Engineer: One phenylalanine stands out on this target, a nonpolar ring on a largely helical surface where most of the neighbors are polar or charged. The target is the nucleotidyltransferase substrate binding protein from Bacteria, and the binder is an 86-residue minibinder. Here are the two chains we start from.

Target: MSDQDIRWIQRFNHFGKALSQLGDAVELAKVRPLSKLEEQGLIQAFEFTHELAWNTLKDFLDGRGVQNLYGSRDATREAFKTGLIENGEAWMNMIQSRNLTSHTYDEATAAQIASSICTAYYVEFEALRIKLDGLKPGTNP
Starting binder: MSEEEKIEEEIEEVAKMIAVDGIKMIFYAIIFVQIIANSSDDDSEDDIEDVLETALDMFMRTLKRKMRHMKMLKKLLRRNRRNDSQ

In silico complex, binder last:
Amino acid sequence: MSDQDIRWIQRFNHFGKALSQLGDAVELAKVRPLSKLEEQGLIQAFEFTHELAWNTLKDFLDGRGVQNLYGSRDATREAFKTGLIENGEAWMNMIQSRNLTSHTYDEATAAQIASSICTAYYVEFEALRIKLDGLKPGTNP
Amino acid sequence: MSEEEKIEEEIEEVAKMIAVDGIKMIFYAIIFVQIIANSSDDDSEDDIEDVLETALDMFMRTLKRKMRHMKMLKKLLRRNRRNDSQ
Repeated sequence: MSDQDIRWIQRFNHFGKALSQLGDAVELAKVRPLSKLEEQGLIQAFEFTHELAWNTLKDFLDGRGVQNLYGSRDATREAFKTGLIENGEAWMNMIQSRNLTSHTYDEATAAQIASSICTAYYVEFEALRIKLDGLKPGTNP
Repeated sequence: MSEEEKIEEEIEEVAKMIAVDGIKMIFYAIIFVQIIANSSDDDSEDDIEDVLETALDMFMRTLKRKMRHMKMLKKLLRRNRRNDSQ
């Protein structure tokens, strides 16, 4: 449906903007240690980027007739099944990281999640961005 | 570990989560403002509303989580006082 294509593409564009800002924070972390406040900012940028990512996946799959995707876990499983993402384990770890930040706080856990964002999660978002960019309709109106 | 020590440990953990929830809300508000500032393109109002609604939803979920933690803390404080509080 043309309206469904517009919807996932619009959300995908905002995912790309959020990912660019997350990338700036990831690059900062390579230059120097982040403060505790900056680390929490990195984690929040990750959570927002992930929210846009899984909702983009849900919109894309809904437009292809896949229904009953009620949360990030459902969208992630289906995206892996259909080849939209290749590293299902990393994407499931993203979900677990968000759970940890919601139910438990300690500095070691926050630092570990920040490290995972920089070493594993950011690259997965970039892979998704490239994948979905190649799946945009190539039509010239 | 004694029951008293377990309750005190839970109180400390929940108090830390309440503080972190507050910090998260501040960062979601900052993200909200950044979306507005960076979307100076004349994108459709529906497109901008969708992404702002996402940021607001995440803010509201964090607020609800903070409220749950505050209720939990109150319950733990009553238990620590052996049900002497009203």

How does the binder sit on that phenylalanine?

Analyst: It is the target's F48, and the binder covers it from two helices. I31 and I35 on helix 1 pack against it, as do V51's neighbors T54, A55 and M58 on helix 2. Around that center, the binder's F27 and I23 lie on target L37 and Q40, K24 and Y28 reach Q44, and M17 and V20 cover Y105 at one edge. Charged pairs sit further out: binder D43 with target K17, D50 with R11, and R61 with E51. All of this, structures and binding effects alike, is model prediction, and experiments could disagree.

Engineer: The first variant is K16S+D57N+H69W. K16 is on helix 1, the other two on helix 2. What happens?

Analyst: K16S+D57N+H69W is predicted to weaken binding strongly, so the starting design stays the current lead. Before the change, K16 and H69 have no steady contact with the target, and D57 sits near target E51, a like charge. The model gives no placement of the variant it trusts, so new contacts can't be read. The old contacts don't explain so large a loss, and the three mutations can't be separated.

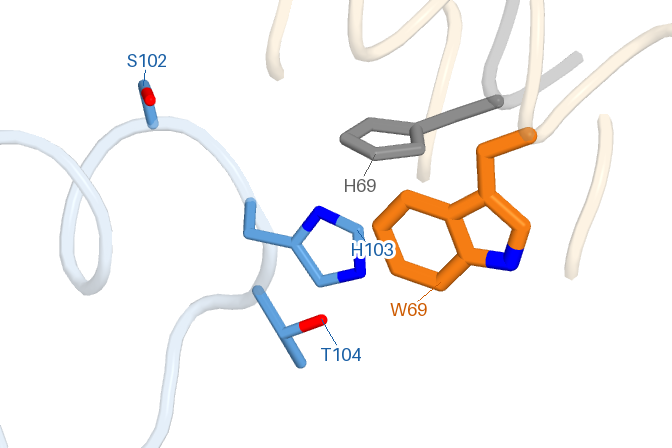
H69W, with the old side chain in gray, the new one in orange and the target's S102, H103 and T104 in blue. Dashes in these pictures mark polar contacts in a single prediction; the description keeps to bonds found in a majority of the models.

Engineer: Next is I31Y+M58K, one mutation on each helix, both at residues that touch F48.

Analyst: I31Y+M58K is predicted to destabilize the complex strongly, and the current lead stands. I31 packs on F48, while M58 packs on F48 and the nearby target residues E47 and E51. The variant has no reliable pose to compare. A plausible reason is that both mutations put polar groups where nonpolar side chains had covered the phenylalanine, but the pair doesn't show which matters more.

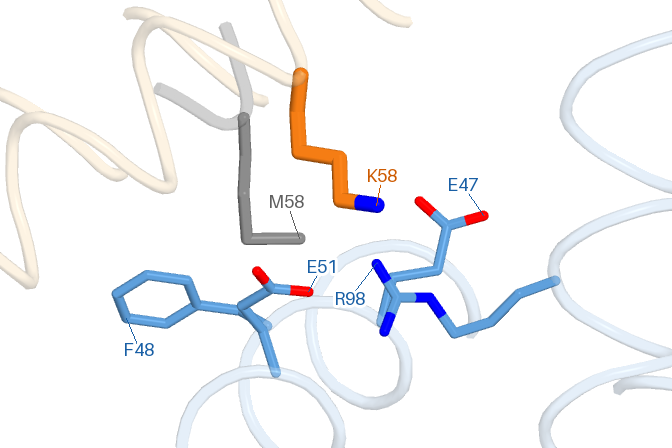
M58K beside the target's E47, F48, E51 and R98.

Engineer: Now a single mutation, D50Q, near the start of helix 2. It takes away a negative charge that faces the target's R11.

Analyst: D50Q is predicted to leave binding essentially unchanged, and it isn't carried forward. D50 forms a salt bridge with R11; Q50 is uncharged and can't, but it still packs against that arginine. The inference is that this salt bridge contributes little on balance.

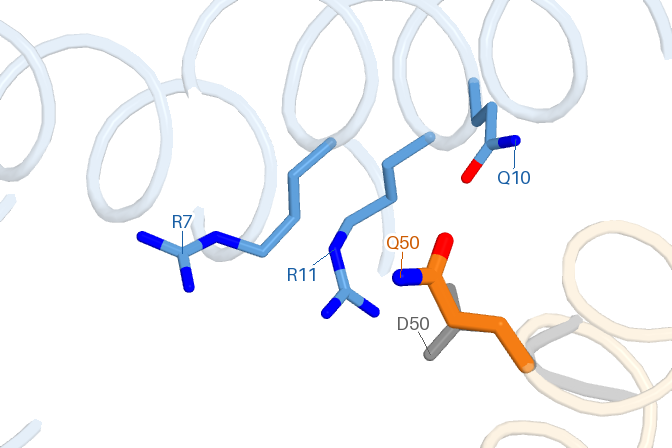
D50Q near the target's R7, Q10 and R11.

Engineer: E13L+F27Q+R65Y comes next. F27 is the one in the middle of helix 1.

Analyst: E13L+F27Q+R65Y is predicted to weaken binding, so the current lead is kept. F27 packs across L37, Q40, G41 and Q44 of the target, R65 on helix 2 hydrogen-bonds to S102, and E13 has no steady contact. The variant's pose is too uncertain to read. Losing the aromatic ring of F27 for a polar amide may well hurt, though the other two mutations could share the blame.

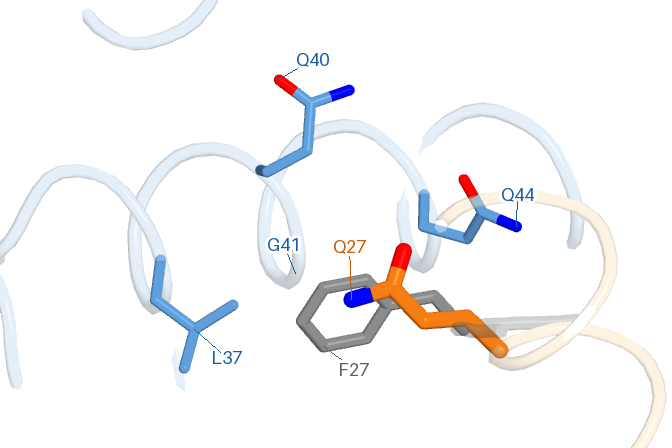
F27Q, with the target's L37, Q40, G41 and Q44.

Engineer: The variant D47Y+D50E+R65Q changes the loop, the start of helix 2 and the far end of the interface. D50E at least keeps its charge.

Analyst: Binding is predicted to weaken with D47Y+D50E+R65Q, and the current lead holds. In that lead, D47 touches Q10 and hydrogen-bonds to H14 on the target, D50 pairs with R11, and R65 bonds to S102. The new arrangement isn't predicted with confidence. Tyrosine at 47 replaces a small acid with a bulky ring, which might disturb the loop's fit, but nothing here isolates it.

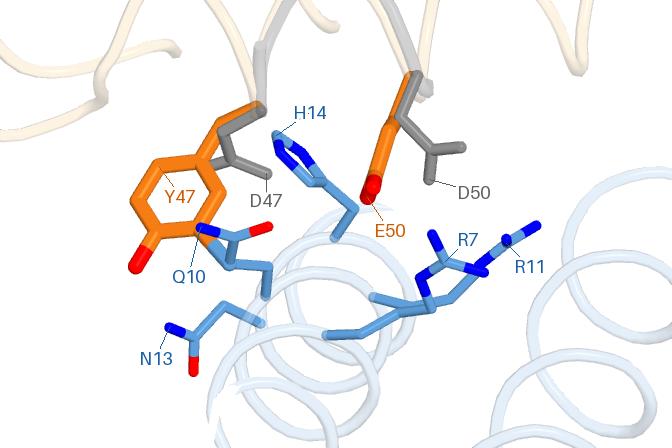
D47Y and D50E, with the target's R7, Q10, R11, N13 and H14.

Engineer: K24I stands alone. It replaces a lysine on helix 1 with a nonpolar side chain.

Analyst: K24I is predicted to destabilize the complex, and it isn't kept. K24 lies along target Q40 and Q44, and its side chain hydrogen-bonds to the backbone of T101. No dependable pose exists for the variant, but isoleucine's side chain can't hydrogen-bond, which probably accounts for at least part of the loss.

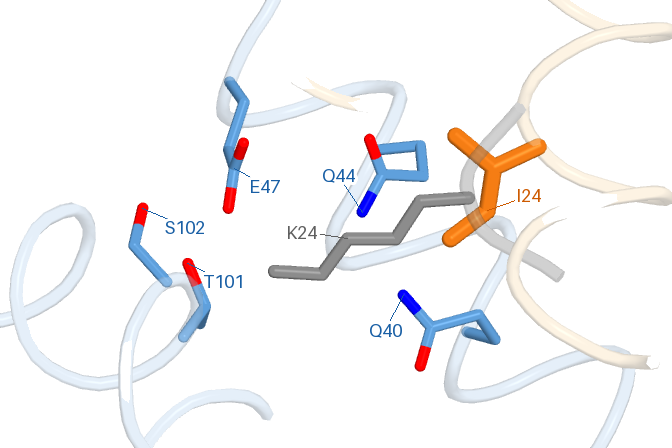
K24I, with the target's Q40, Q44, E47, T101 and S102.

Engineer: Then K16H+I23Q+R65W, which puts a ring at each end of the interface and an amide between them.

Analyst: K16H+I23Q+R65W is predicted to weaken binding, leaving the current lead in place. This time the contacts are visible. H16 gains packing on target Y105, and W65 still packs on S102 and adds H103, but without R65's hydrogen bond. I23 had covered L37 and Q40; Q23 only grazes Q40 and Q44. The salt bridge between binder D43 and target K17 also disappears. Poorer cover of nonpolar L37 is a likely contributor, not a proven one.

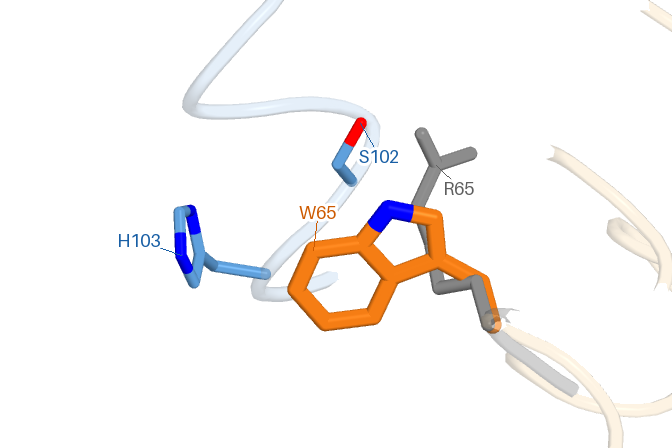
R65W, with the target's S102 and H103.

Engineer: Y28T swaps a large aromatic residue on helix 1 for a small one. Y28 hydrogen-bonds to Q44 and E47, so what does threonine do?

Analyst: Y28T is predicted to strengthen binding greatly, and it becomes the current lead. T28 gives up the bond to E47 but keeps one to Q44, and it now packs on F48. Other helix 1 residues gain contacts too: I31 with target A45, Q34 with Q21, and I35 with A18. The smaller side chain perhaps lets helix 1 sit closer to the target. As the only mutation, Y28T can take the credit.

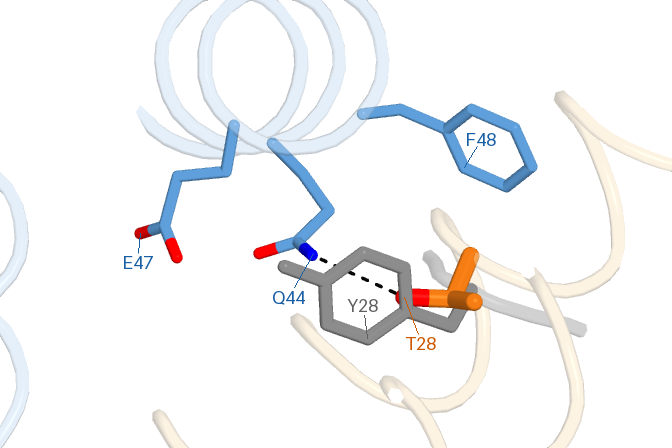
Y28T, with the target's Q44, E47 and F48.

Engineer: On top of T28, the next variant is Q34R+I35Y+D57R, with two adjacent helix 1 mutations and one on helix 2.

Analyst: Q34R+I35Y+D57R is predicted to destabilize the complex strongly, so Y28T alone remains the current lead. There, Q34 packs on Q21, and I35 packs on K17, A18 and F48. D57 sits close to E51, where an arginine would have an opposite charge nearby. The variant's pose isn't trustworthy, so the contacts can't say which mutation does the damage. Putting a polar hydroxyl at the nonpolar I35 site is one suspect.

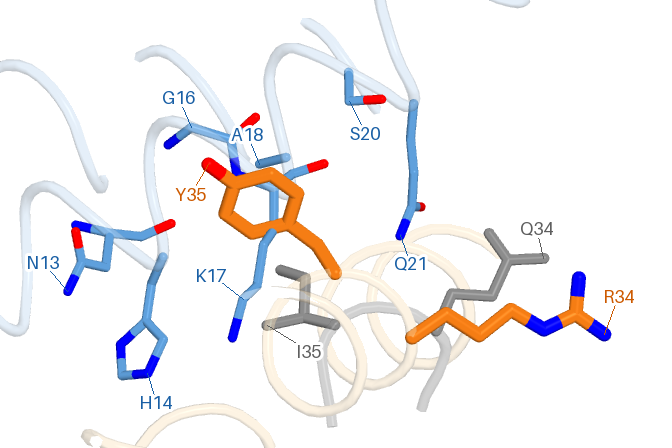
I35Y and Q34R laid onto the earlier design's pose, with the target's N13, H14, G16, K17, A18, S20 and Q21.

Engineer: Q34R returns in E13Q+Q34R+R78K, without the change at 35. E13 is near the start of helix 1, and R78 is far along helix 2.

Analyst: E13Q+Q34R+R78K is predicted to strengthen binding, and all three mutations join Y28T in the current lead. R34 packs on target Q21 as Q34 did, Q13 comes lightly against T104 and Y105, and position 78 has no steady contact before or after. Elsewhere, I31's backbone gains a hydrogen bond to Q21 and V51 reaches F48, while D21 and R65 lose their bonds to Y105. The gains and losses are mixed, so the credit can't be assigned to one mutation.

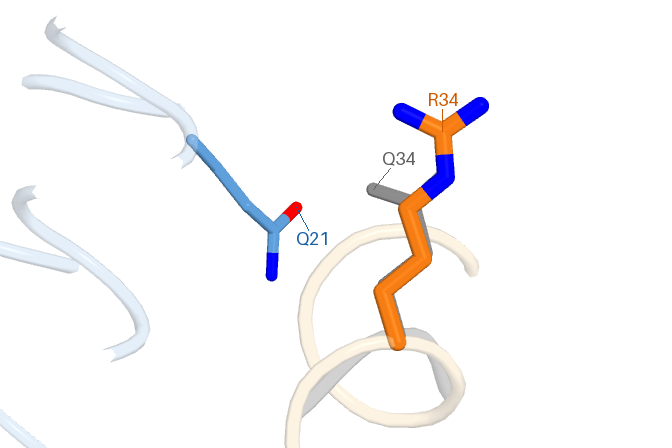
Q34R, with the target's Q21.

Engineer: V51F+A55R enlarges two helix 2 residues that both lie against F48.

Analyst: V51F+A55R is predicted to weaken binding strongly, and the current lead stays. F51 still packs on F48 and adds E51, but loses H14. R55 forms a salt bridge with target E47 and a hydrogen bond to Q44, yet it gives up A55's packing on F48 and sits near R98, a like charge. K24 also loses its links to E47 and T101. The likely problem is bulk and charge in a tight nonpolar spot, with the two mutations not separable.

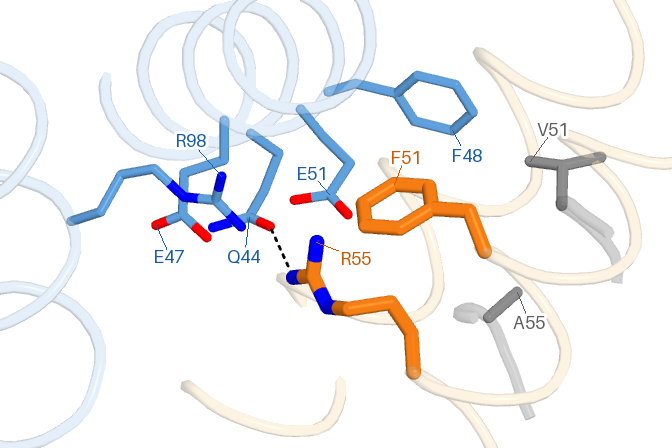
V51F and A55R, with the old binder laid onto the new pose and the target's Q44, E47, F48, E51 and R98.

Engineer: I35Y now gets tested alone. In the current lead, I35 packs on H14, K17, A18 and F48.

Analyst: On its own, I35Y is predicted to destabilize the complex strongly, so it isn't carried forward. Y35 makes new hydrogen bonds to H14 and still packs on H14 and K17, but it no longer touches A18 or F48. Binder T28 and F32 lose F48 as well. The new polar contacts apparently don't repay the lost nonpolar ones. This also makes I35Y a probable cause of the earlier loss with Q34R and D57R.

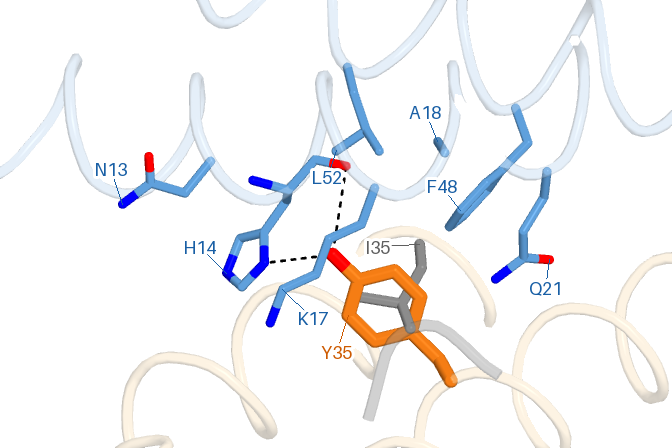
I35Y, with the target's N13, H14, K17, A18, Q21, F48 and L52.

Engineer: A29V+L63K alters one residue on each helix, and neither has a steady contact with the target.

Analyst: A29V+L63K is predicted to strengthen binding, and both mutations enter the current lead. Neither new side chain contacts the target. Elsewhere, R34 gains a salt bridge with D24, I23 packs on L37, and D46 hydrogen-bonds to H14; against that, D43 loses K17, D47 loses Q10 and M17 loses T104. The contacts don't settle why the balance improves, or which mutation matters.

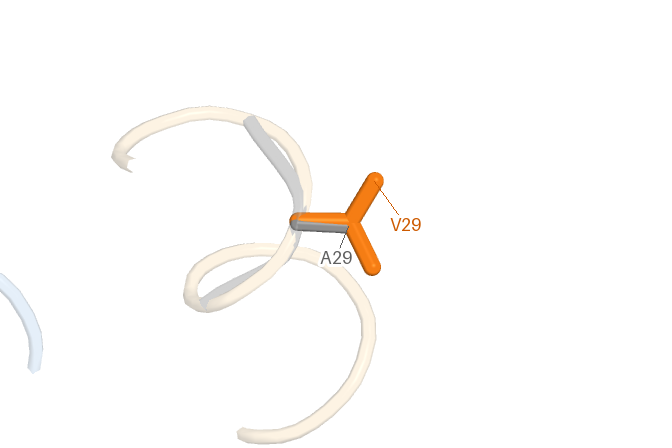
A29V, at a position with no target residue close enough to be drawn.

Engineer: The next variant, T28H+I31T+M58Y, changes three residues around F48.

Analyst: T28H+I31T+M58Y is predicted to weaken binding strongly, and the current lead holds. H28 keeps a bond to Q44 but drops F48. T31 still touches F48 and bonds to Q44, while losing A45 and the backbone bond to Q21. Y58 bonds to E51 and R98 but leaves E47 and F48. Less nonpolar cover on F48 is the likeliest shared reason, though no single mutation can be blamed.

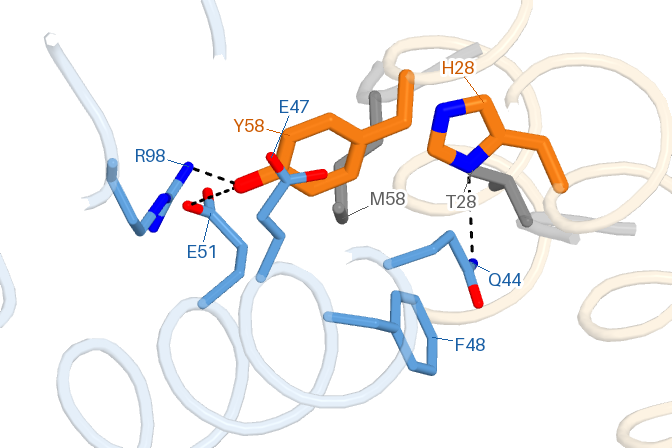
M58Y and T28H, with the target's Q44, E47, F48, E51 and R98.

Engineer: I23L+S85G is a gentler change: one nonpolar residue for another on helix 1, plus a glycine near the end of the chain.

Analyst: With I23L+S85G, binding is predicted to stay about level, so the current lead is unchanged. L23 packs on L37 and Q40 just as I23 does, and position 85 has no steady contact either way. D46 loses its bond to H14. Similar size and the same nonpolar character probably explain why position 23 tolerates the swap.

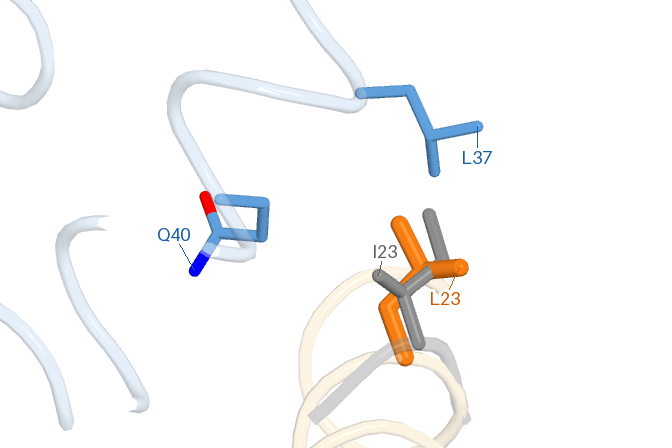
I23L, with the target's L37 and Q40.

Engineer: Last, I18V trims a helix 1 side chain that doesn't contact the target.

Analyst: I18V is predicted to make no real difference to the stability of the complex, and it isn't adopted. V18 has no steady contact either. D21 and R65 gain hydrogen bonds to Y105, while K24 loses its salt bridge with E47, so the shifts may simply offset each other.

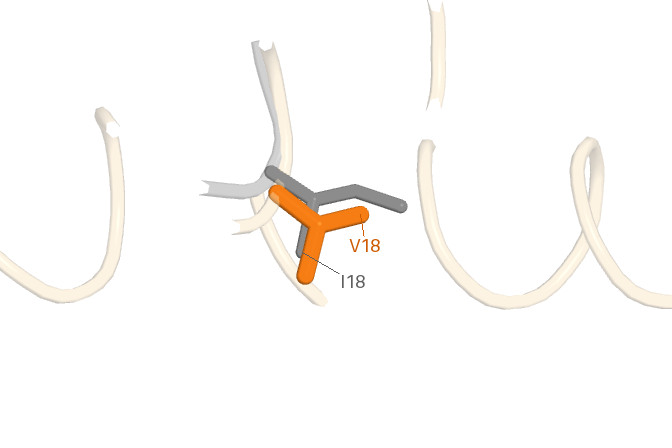
I18V, at a position with no target residue close enough to be drawn.

Engineer: So which design finishes as the best, and what does it carry?

Analyst: The best is the lead carrying Y28T, E13Q, Q34R, R78K, A29V and L63K. It is predicted to bind far more strongly than the starting design, with a confidently modelled interface.

Final binder: MSEEEKIEEEIEQVAKMIAVDGIKMIFTVIIFVRIIANSSDDDSEDDIEDVLETALDMFMRTKKRKMRHMKMLKKLLKRNRRNDSQ

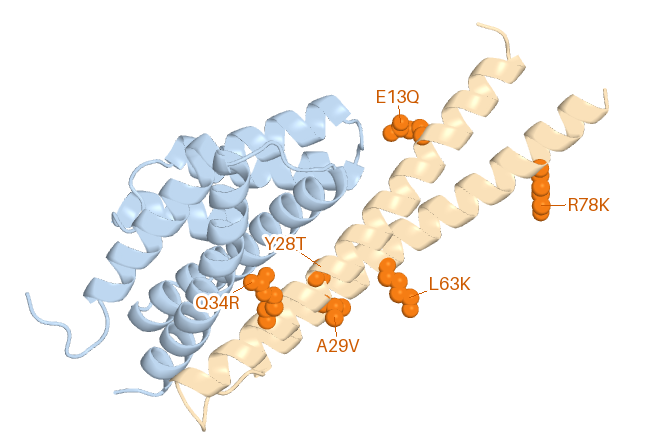
The whole final complex, with the target in pale blue, the binder in pale orange and the side chains that differ from the start as orange spheres.

Engineer: What does this target want from a binder?

Analyst: Above all, the predictions favor nonpolar cover on F48. I35 is the clearest case, because tyrosine there loses badly even alone. I31, V51, A55 and M58 fit the same pattern, but their replacements were only tested in groups, so keeping them nonpolar, and 55 small, is a sensible default rather than a settled rule. Position 28 favors a small residue that can both touch F48 and hydrogen-bond to Q44, as threonine does.

Beside that center, position 23 suits isoleucine or leucine against L37, and F27 is best left aromatic until a single mutation says otherwise. K24 should keep a side chain that can hydrogen-bond and carry positive charge, since it reaches T101 and E47 in the final design. At the rim, arginine at 34 can pair with D24, although its own share of the gain is unproven. R61 pairs with E51 and was never varied. Position 50 looks forgiving, as glutamine does about as well as aspartate, while the tests at 65 leave its preference open.

What to avoid, then, is trading contact with F48 for new polar bonds nearby: I35Y gains such bonds and is still predicted to lose badly.